A tyrosine at the end of a helix, with side chains from different antibody loops gathered around it, was the landmark of this site. It belonged to a DNA-packaging protein from Eubacteriales, of which the target may represent one domain. All complexes described here were modeled, and every binding outcome was predicted from them rather than measured.

The target sequence was: MIEQIKLSMRISHDKLDNDIDANINACLCDLSRVGVATAGKENDPLIVKSAEFYCKWQYNYDGSADRYERAYVALRDSLSLCGDYNAK

The starting binder, an antibody Fv, was: VH: EVQLVESGGGLVQPGGSLRLSCAASGFTLSDYDMHWVRQAPGQGLEWVAYISADGSTTSYADSVKGRFTISADTSKNTAYLQMNSLRAEDTAVYYCARLYSYGLSDSYFNEEGYWGQGTLVTVSS VL: DIQMTQSPSSLSASVGDRVTITCRASQSISNFLAWYQQKPGKAPKLLIYSASSLQSGVPSRFSGSRSGTDFTLTISSLQPEDFATYYCQQKGIFQKSATFGQGTKVEIK

Modelled complex:
């Protein structure tokens, strides 16, 4: 997951890996908070996209943090209503 | 020991030009983004410009865009700020600095803050 | 551009007081915030980097914290040498400019 997110943000070094991992974990916690099943889904395309939007929001990618926040919230809330992604 | 030494400040008339120099020692200039920050008398810090470590990217505050040019000469380990069309509101102490910042590659990573002593620019009739 | 709103603009305090200074970013900047101390006639000095990491040689009475886009510098027990002006500064990885807060002058009561 982290390498996909670094590639999408054009980050070519490892100096932020601990910080990016913390943001990924915060994203997964926020998804779980609203009832999205995340365990075993670290390679799921929509879970990865959620983490990508979350990180682009947090790091203000291309100065578009507000747009990525809205994209993250919309995807998160949509996943919470999808039976394939619901935690029990 | 990391040092940054600014020079080239002085009194200049409105519409005039000055070139500030920032001589770096104790590190290689091309390993870090370099910044100019100014402080008008009795005022806060205002970011002015930066140049990326490889020299390929420059950025300017709106207040100086089109009038100021940042550059670097890696053979002299020195950064420059060319200031043209100077105005009274450009009166300030000018610092060069390695500001706290992170970049997209290893070369632009800086968790340290080093500042020069500053050089005074006075723009007055 | 990201605006940094720093408060208060000034405060008066006594030696031994706990002092709290805040900065709010207009957009997300993750942890990419530094705190500087500046004494009259001197260049600024870096105190805190990455929101909460203490720079080498800085006394442990200084600390930084983050909650979303709100950042706090705390001096747990103010000392005579801490009377100065404090600035926050952002330079996010994707930002074309650095931005400083307006500054907080800490004065003796």

Residues were numbered sequentially along each chain, and those without a VH or VL label belonged to the target. The landmark tyrosine was Y59. VL CDR1 lay against it and the nearby helical residues L16, D19 and Q58. VL CDR3 reached from Y59 toward M9, I11 and Y61, while VH CDR3 followed the stretch from I11 to L16. Each step altered the baseline, the best design so far.

The first step combined VH Y102T and VH L104W, which were predicted to make the binder stick much less tightly. VH Y102 had packed on L16, while VH L104 had rested on I11 and hydrogen-bonded through its backbone to S12. The variant gave no reliable pose, and either the shortened side chain or the enlarged one could have been responsible.

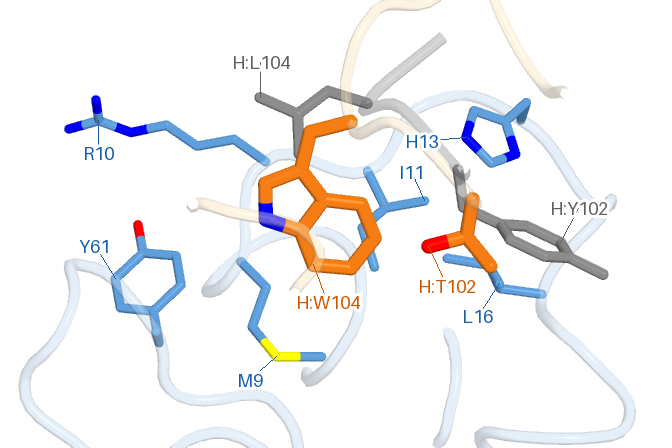
VH Y102T and VH L104W are shown near I11, H13 and L16, with old side chains gray, new ones orange and target residues blue. Dashes in these pictures mark polar contacts in a single prediction; the description keeps to bonds found in a majority of the models.

Grafting VL F94S onto the baseline loosened its predicted grip. The phenylalanine had lain among M9, I11, Y59, N60 and Y61, and with serine no dependable pose emerged. So small a side chain probably could not cover this largely hydrophobic patch.

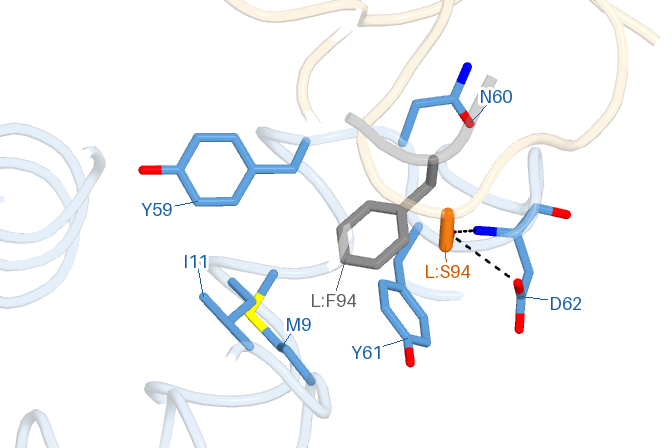
VL F94S is shown with M9, I11, Y59 and Y61.

VH D106Y was a loss for predicted binding. The aspartate had packed against H13, whereas the tyrosine variant could not be placed with confidence. Added bulk or the missing negative charge might have been the cause.

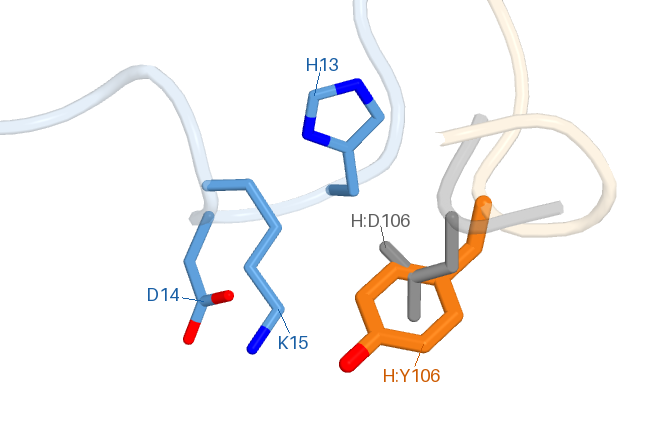
VH D106Y is shown beside H13, D14 and K15.

The VL N31K variant was modeled as a far worse binder than the baseline. The asparagine had hydrogen-bonded to D19. Lysine might have been expected to form a salt bridge there, but no convincing complex resulted, which suggested that length and geometry mattered more than opposite charge.

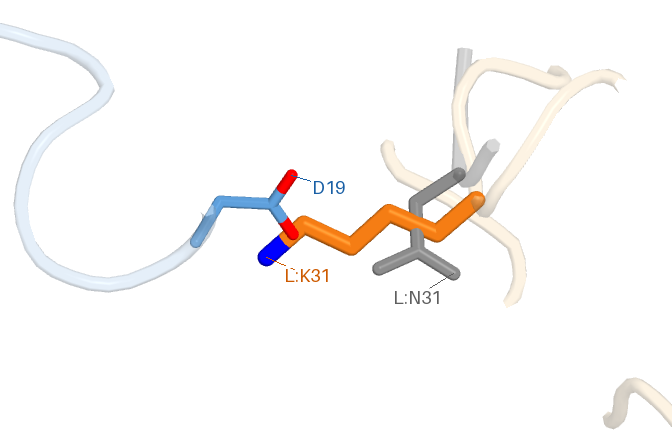
VL N31K is shown near D19, with the variant laid onto the earlier design's pose.

Put simply, VL S30V made the binder hold less tightly in the prediction. The serine had packed on Y59 and shared a backbone hydrogen bond with Q58, while the pose with valine was uncertain. A side chain branched next to the backbone may have hindered that close approach.

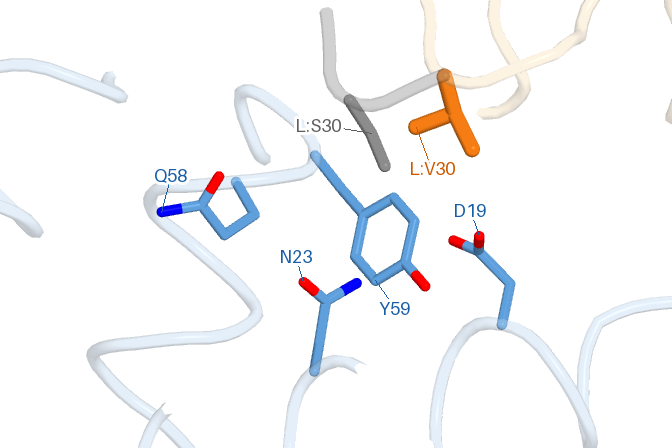
VL S30V is shown among D19, N23, Q58 and Y59.

Introducing VL F94Y improved the computed grip. The ring still packed on Y59 and Y61, although it touched less of the surrounding patch, and the tyrosine now hydrogen-bonded to the backbone of M9. Its hydroxyl apparently supplied a polar anchor while preserving the aromatic contact. This variant became the baseline.

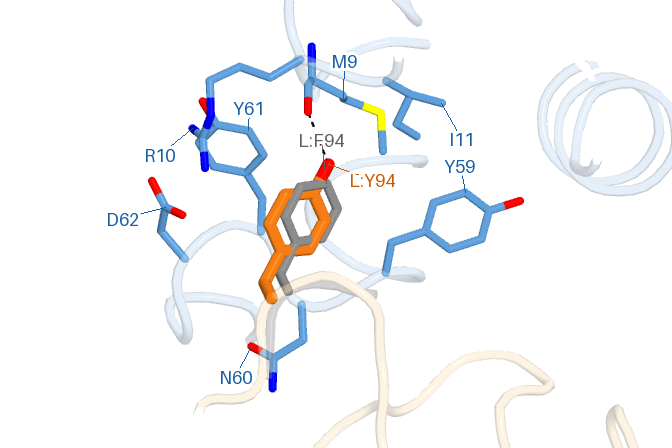
VL F94Y is shown with M9, I11, Y59 and Y61.

Together, VL S28Q and VL F32Q were a predicted gain for binding. VL Q28 kept the packing on W57 and Q58 but lacked the serine's hydrogen bonds to Q58 and N60. VL Q32 only grazed L16, where the phenylalanine had packed on both L16 and Y59. Meanwhile, VL S30 gained hydrogen bonds to D19 and N23, and VH Y102 reached K15. The loops may have settled more favorably, although this step alone could not apportion the credit. Both swaps were carried forward.

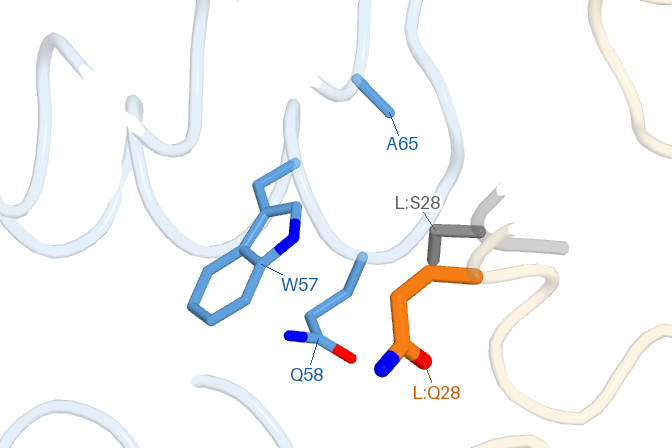
VL S28Q is shown near W57, Q58 and A65.

The variant carrying VH L104Y and VL I93T was predicted to bind far worse than the baseline. VH Y104 kept the leucine's packing on R10, by then its partner, and the backbone pairing with S12, but lost a further hydrogen bond to S12. VL T93 scarcely met L16, whereas the isoleucine had packed on both I11 and L16. VL Q27 also lost its hydrogen bond to N60. Reduced hydrophobic cover was a plausible cause, but the two swaps were not separated.

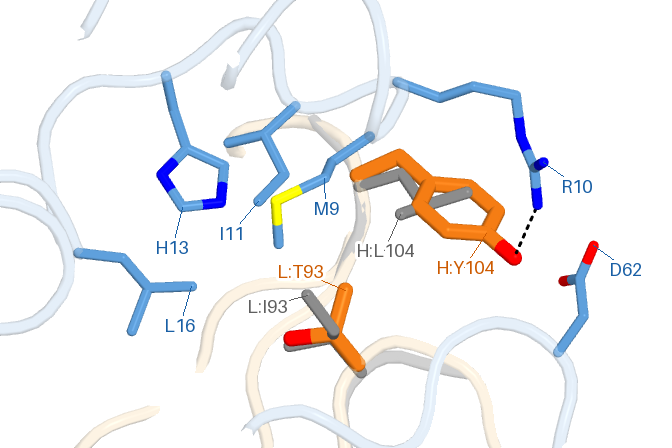
VH L104Y and VL I93T are shown with R10, I11, H13 and L16.

VL Q28S, a return to the original serine, was expected to make the binder stick more tightly. Glutamine had only packed on W57 and Q58, whereas serine hydrogen-bonded to both the backbone and the side chain of Q58. VL S30 also came to rest on Q58, although VL Q27 lost its bond to N60. The short polar side chain evidently fitted better, and this variant became the baseline. Since it differed from the VL F94Y design only by VL F32Q, the earlier gain could now be traced to that swap.

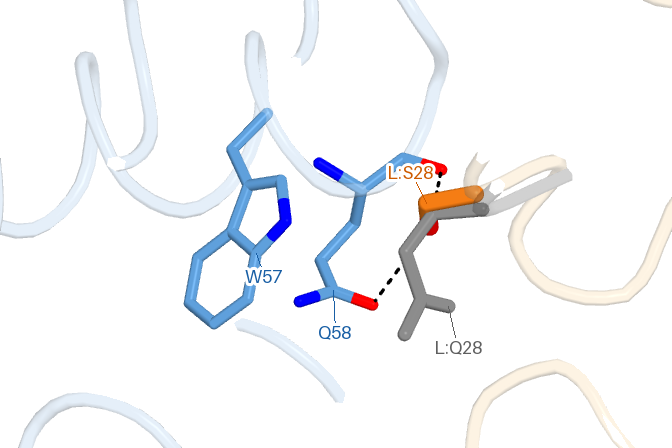
VL Q28S is shown beside W57 and Q58.

Grafting VH F109M and VL S30T onto the baseline greatly loosened its modeled grip. The methionine packed on K15 as the phenylalanine had. The threonine, however, kept only the contact with Y59, losing the serine's hydrogen bonds to D19, N23 and Q58. VL S28 and the framework residue VL R66 also lost bonds to Q58. This pointed to branching at VL 30, as with valine, though the methionine could not be excluded.

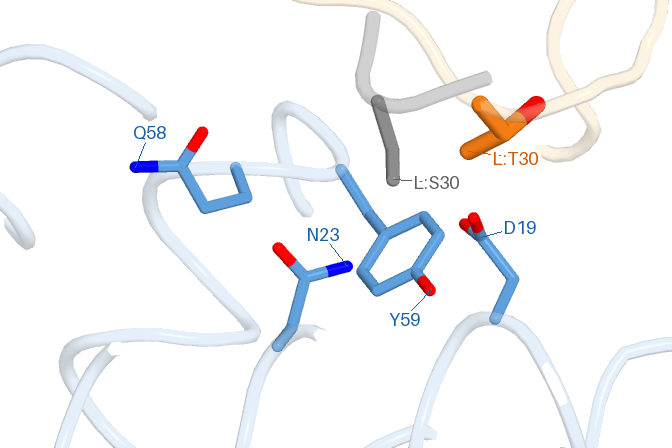
VL S30T is shown among D19, N23, Q58 and Y59.

The pairing of VH D106F with VL I93T was a large loss for predicted binding. The aspartate had only brushed S12 and H13, while the isoleucine had packed on I11 and L16. No trustworthy pose was obtained. Each position had figured in an earlier setback, and either could have contributed here.

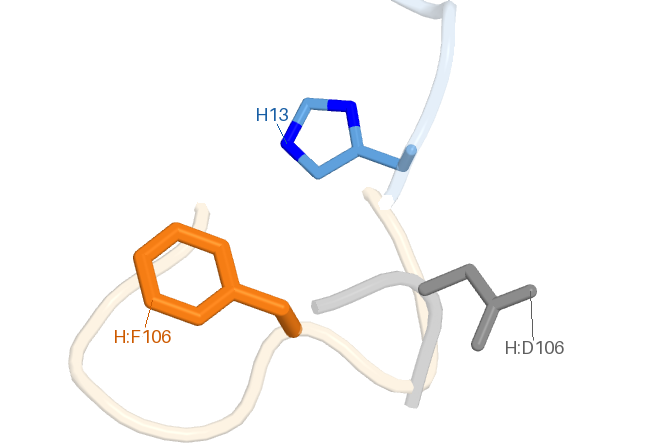
VH D106F is shown near H13, with the variant laid onto the earlier design's pose.

With VH F109G and VL N31R, the variant was computed to be a much worse binder than the baseline. The original residues had rested on K15 and D19 respectively, and the new complex was too uncertain to interpret. Arginine may have fitted as poorly as lysine, or glycine may have made VH CDR3 too flexible.

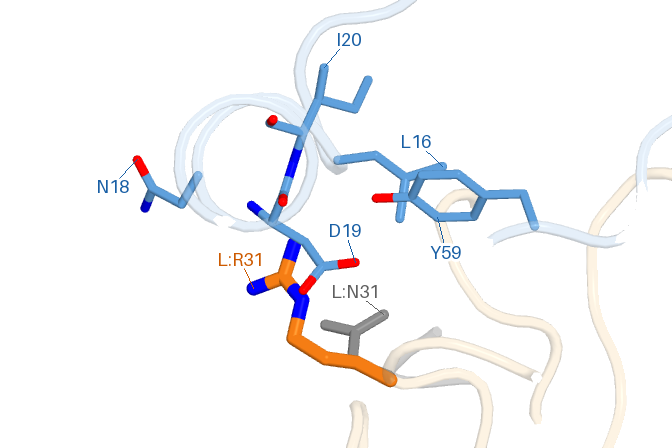
VL N31R is shown near L16, D19 and Y59, with the variant laid onto the earlier design's pose.

In short, VL Y94W left the binder much less tightly attached in the prediction. Tryptophan kept the packing on M9, Y59 and Y61 and extended it to R10, N60 and D62, but the hydrogen bond to the M9 backbone disappeared. VH L104 also lost contact with R10, and VL I93 with L16. The larger ring seemed to gain its own contacts at its neighbors' expense.

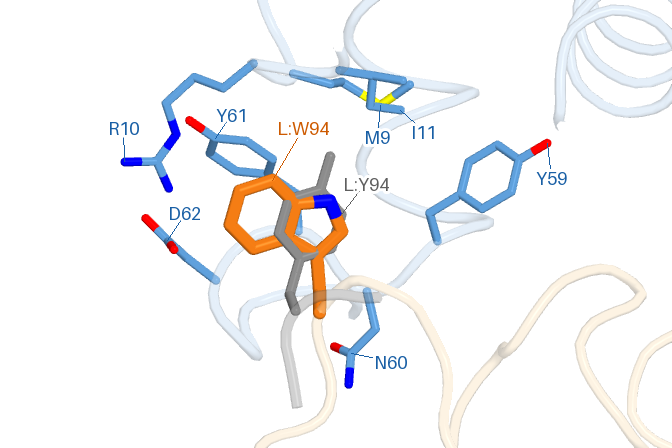
VL Y94W is shown with M9, R10, Y59, Y61 and D62.

Placing VH Y102L on the baseline sharply weakened its predicted hold. Tyrosine had spanned K15 and L16, whereas leucine reached only L16, and the bond from VL R66 to Q58 was also lost. A broad ring was probably needed to cover both the leucine and the lysine's hydrocarbon stem.

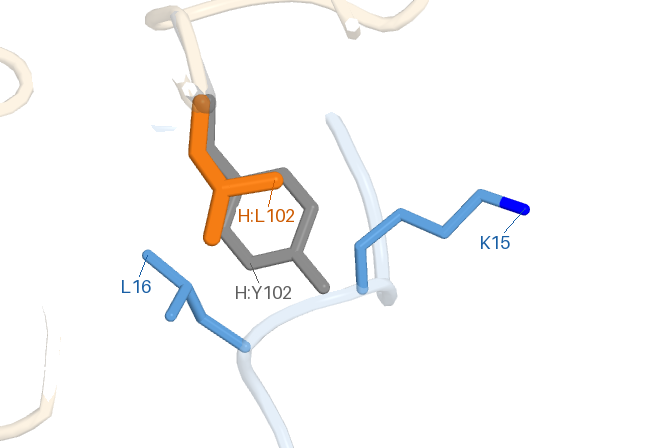
VH Y102L is shown beside K15 and L16.

VH D106N was a heavy loss for computed binding. The aspartate had made only glancing contact with S12 and H13, yet its similarly sized amide gave no credible pose. Direct contacts did not explain this. Every replacement tried here removed the negative charge, which may have complemented nearby K15 or helped shape the loop.

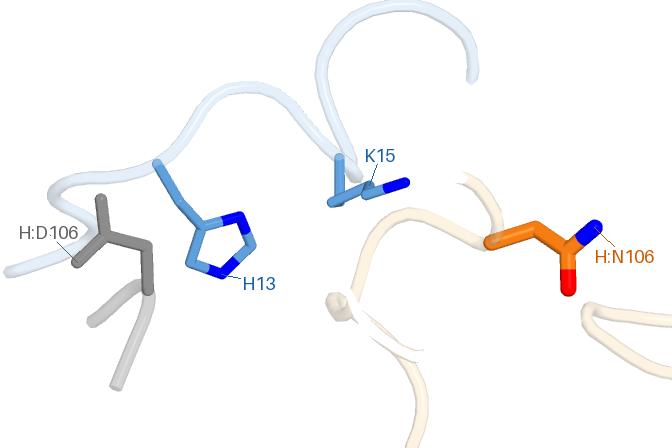
VH D106N is shown near H13 and K15, with the variant laid onto the earlier design's pose.

The VL Q27N variant was predicted to be about as good a binder as the baseline. Glutamine had skimmed N60, A65 and D66. Asparagine formed a hydrogen bond to D66, but VL S28 lost one to Q58, and the two effects may have canceled. The swap was not kept.

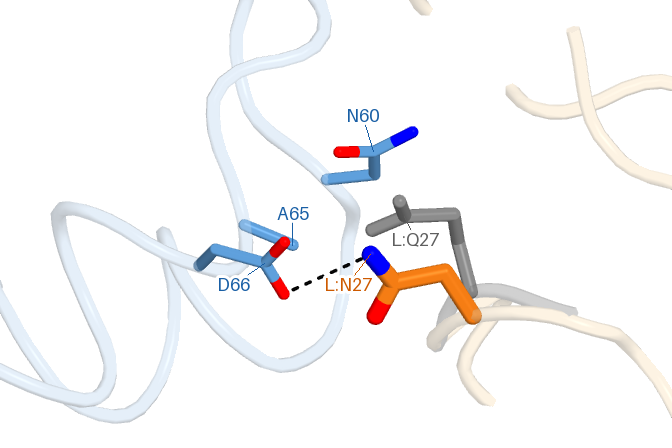
VL Q27N is shown with N60, A65 and D66.

Tried again on the newer baseline, VL N31K was predicted to make the binder stick far less tightly. Asparagine had packed on D19, whereas lysine found no lasting partner on the target. VL S28 also lost a hydrogen bond to Q58, and VL I93 its packing on I11. The expected salt bridge was absent, and the long side chain appeared to unsettle the interface.

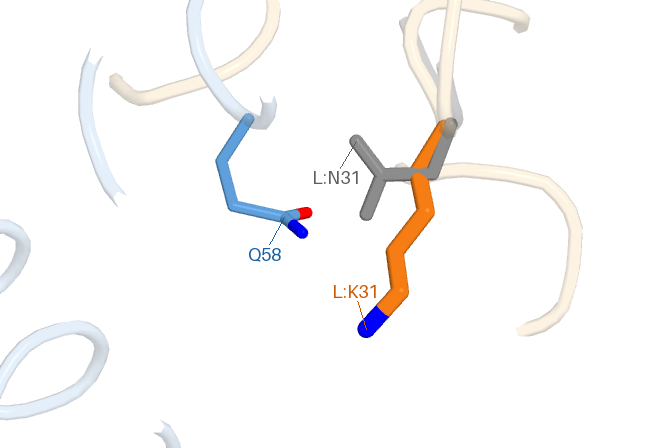
VL N31K is shown with Q58, with the old binder laid onto the new pose.

Grafting VH F109S onto the baseline left its predicted grip about unchanged. Serine made only faint contact with H13 and K15, where phenylalanine had packed on K15, and VL I93 lost its contact with I11. The ring therefore seemed dispensable, which cast more suspicion on VL S30T and VL N31R in the earlier pairs without clearing methionine or glycine. The baseline stayed as it was.

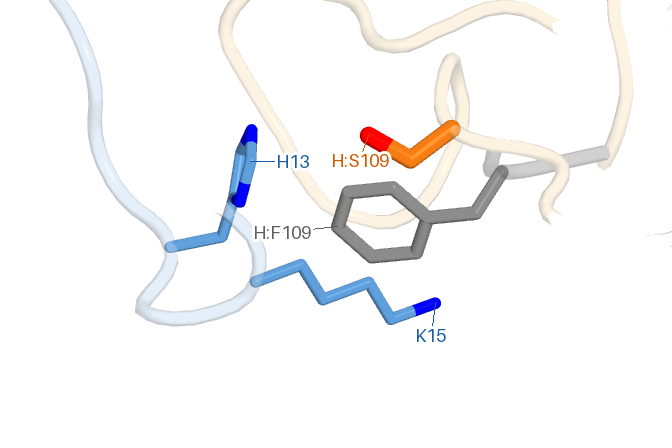
VH F109S is shown beside H13 and K15.

The best design overall carried just two swaps, VL F32Q and VL F94Y. It had a confidently modeled interface and was predicted to bind far better than the start.

Its sequence was: VH: EVQLVESGGGLVQPGGSLRLSCAASGFTLSDYDMHWVRQAPGQGLEWVAYISADGSTTSYADSVKGRFTISADTSKNTAYLQMNSLRAEDTAVYYCARLYSYGLSDSYFNEEGYWGQGTLVTVSS VL: DIQMTQSPSSLSASVGDRVTITCRASQSISNQLAWYQQKPGKAPKLLIYSASSLQSGVPSRFSGSRSGTDFTLTISSLQPEDFATYYCQQKGIYQKSATFGQGTKVEIK

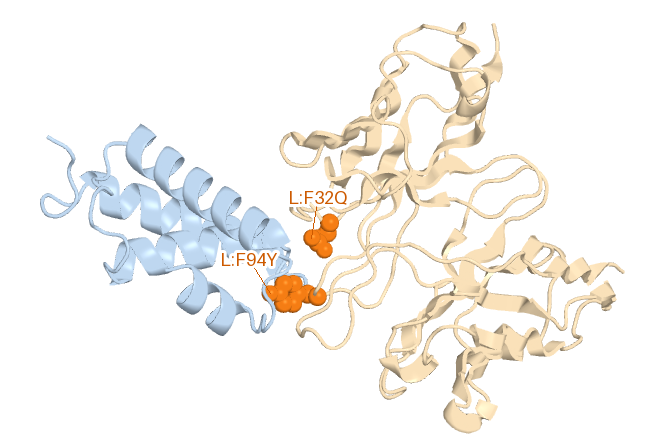
The whole final complex is shown with the target pale blue, the binder pale orange and the side chains that differ from the start as orange spheres.

On this target, the predictions favored tyrosine at VL 94, packed on Y59 and Y61 and bonded to the M9 backbone, and tyrosine at VH 102, spanning K15 and L16. They favored small serines at VL 28 and VL 30 to hydrogen-bond with Q58, the latter also with D19 and N23, along with asparagine at VL 31, glutamine over phenylalanine at VL 32, and aspartate at VH 106. Aliphatic side chains at VL 93 and VH 104 also appeared worth keeping, the first against I11 and L16 and the second where the backbone paired with S12, though both were changed only in paired swaps. VL 27 tolerated asparagine, and VH 109 serine. The changes to avoid were branching at VL 30, long basic side chains at VL 31, serine or tryptophan at VL 94, loss of the ring at VH 102, and loss of the charge at VH 106.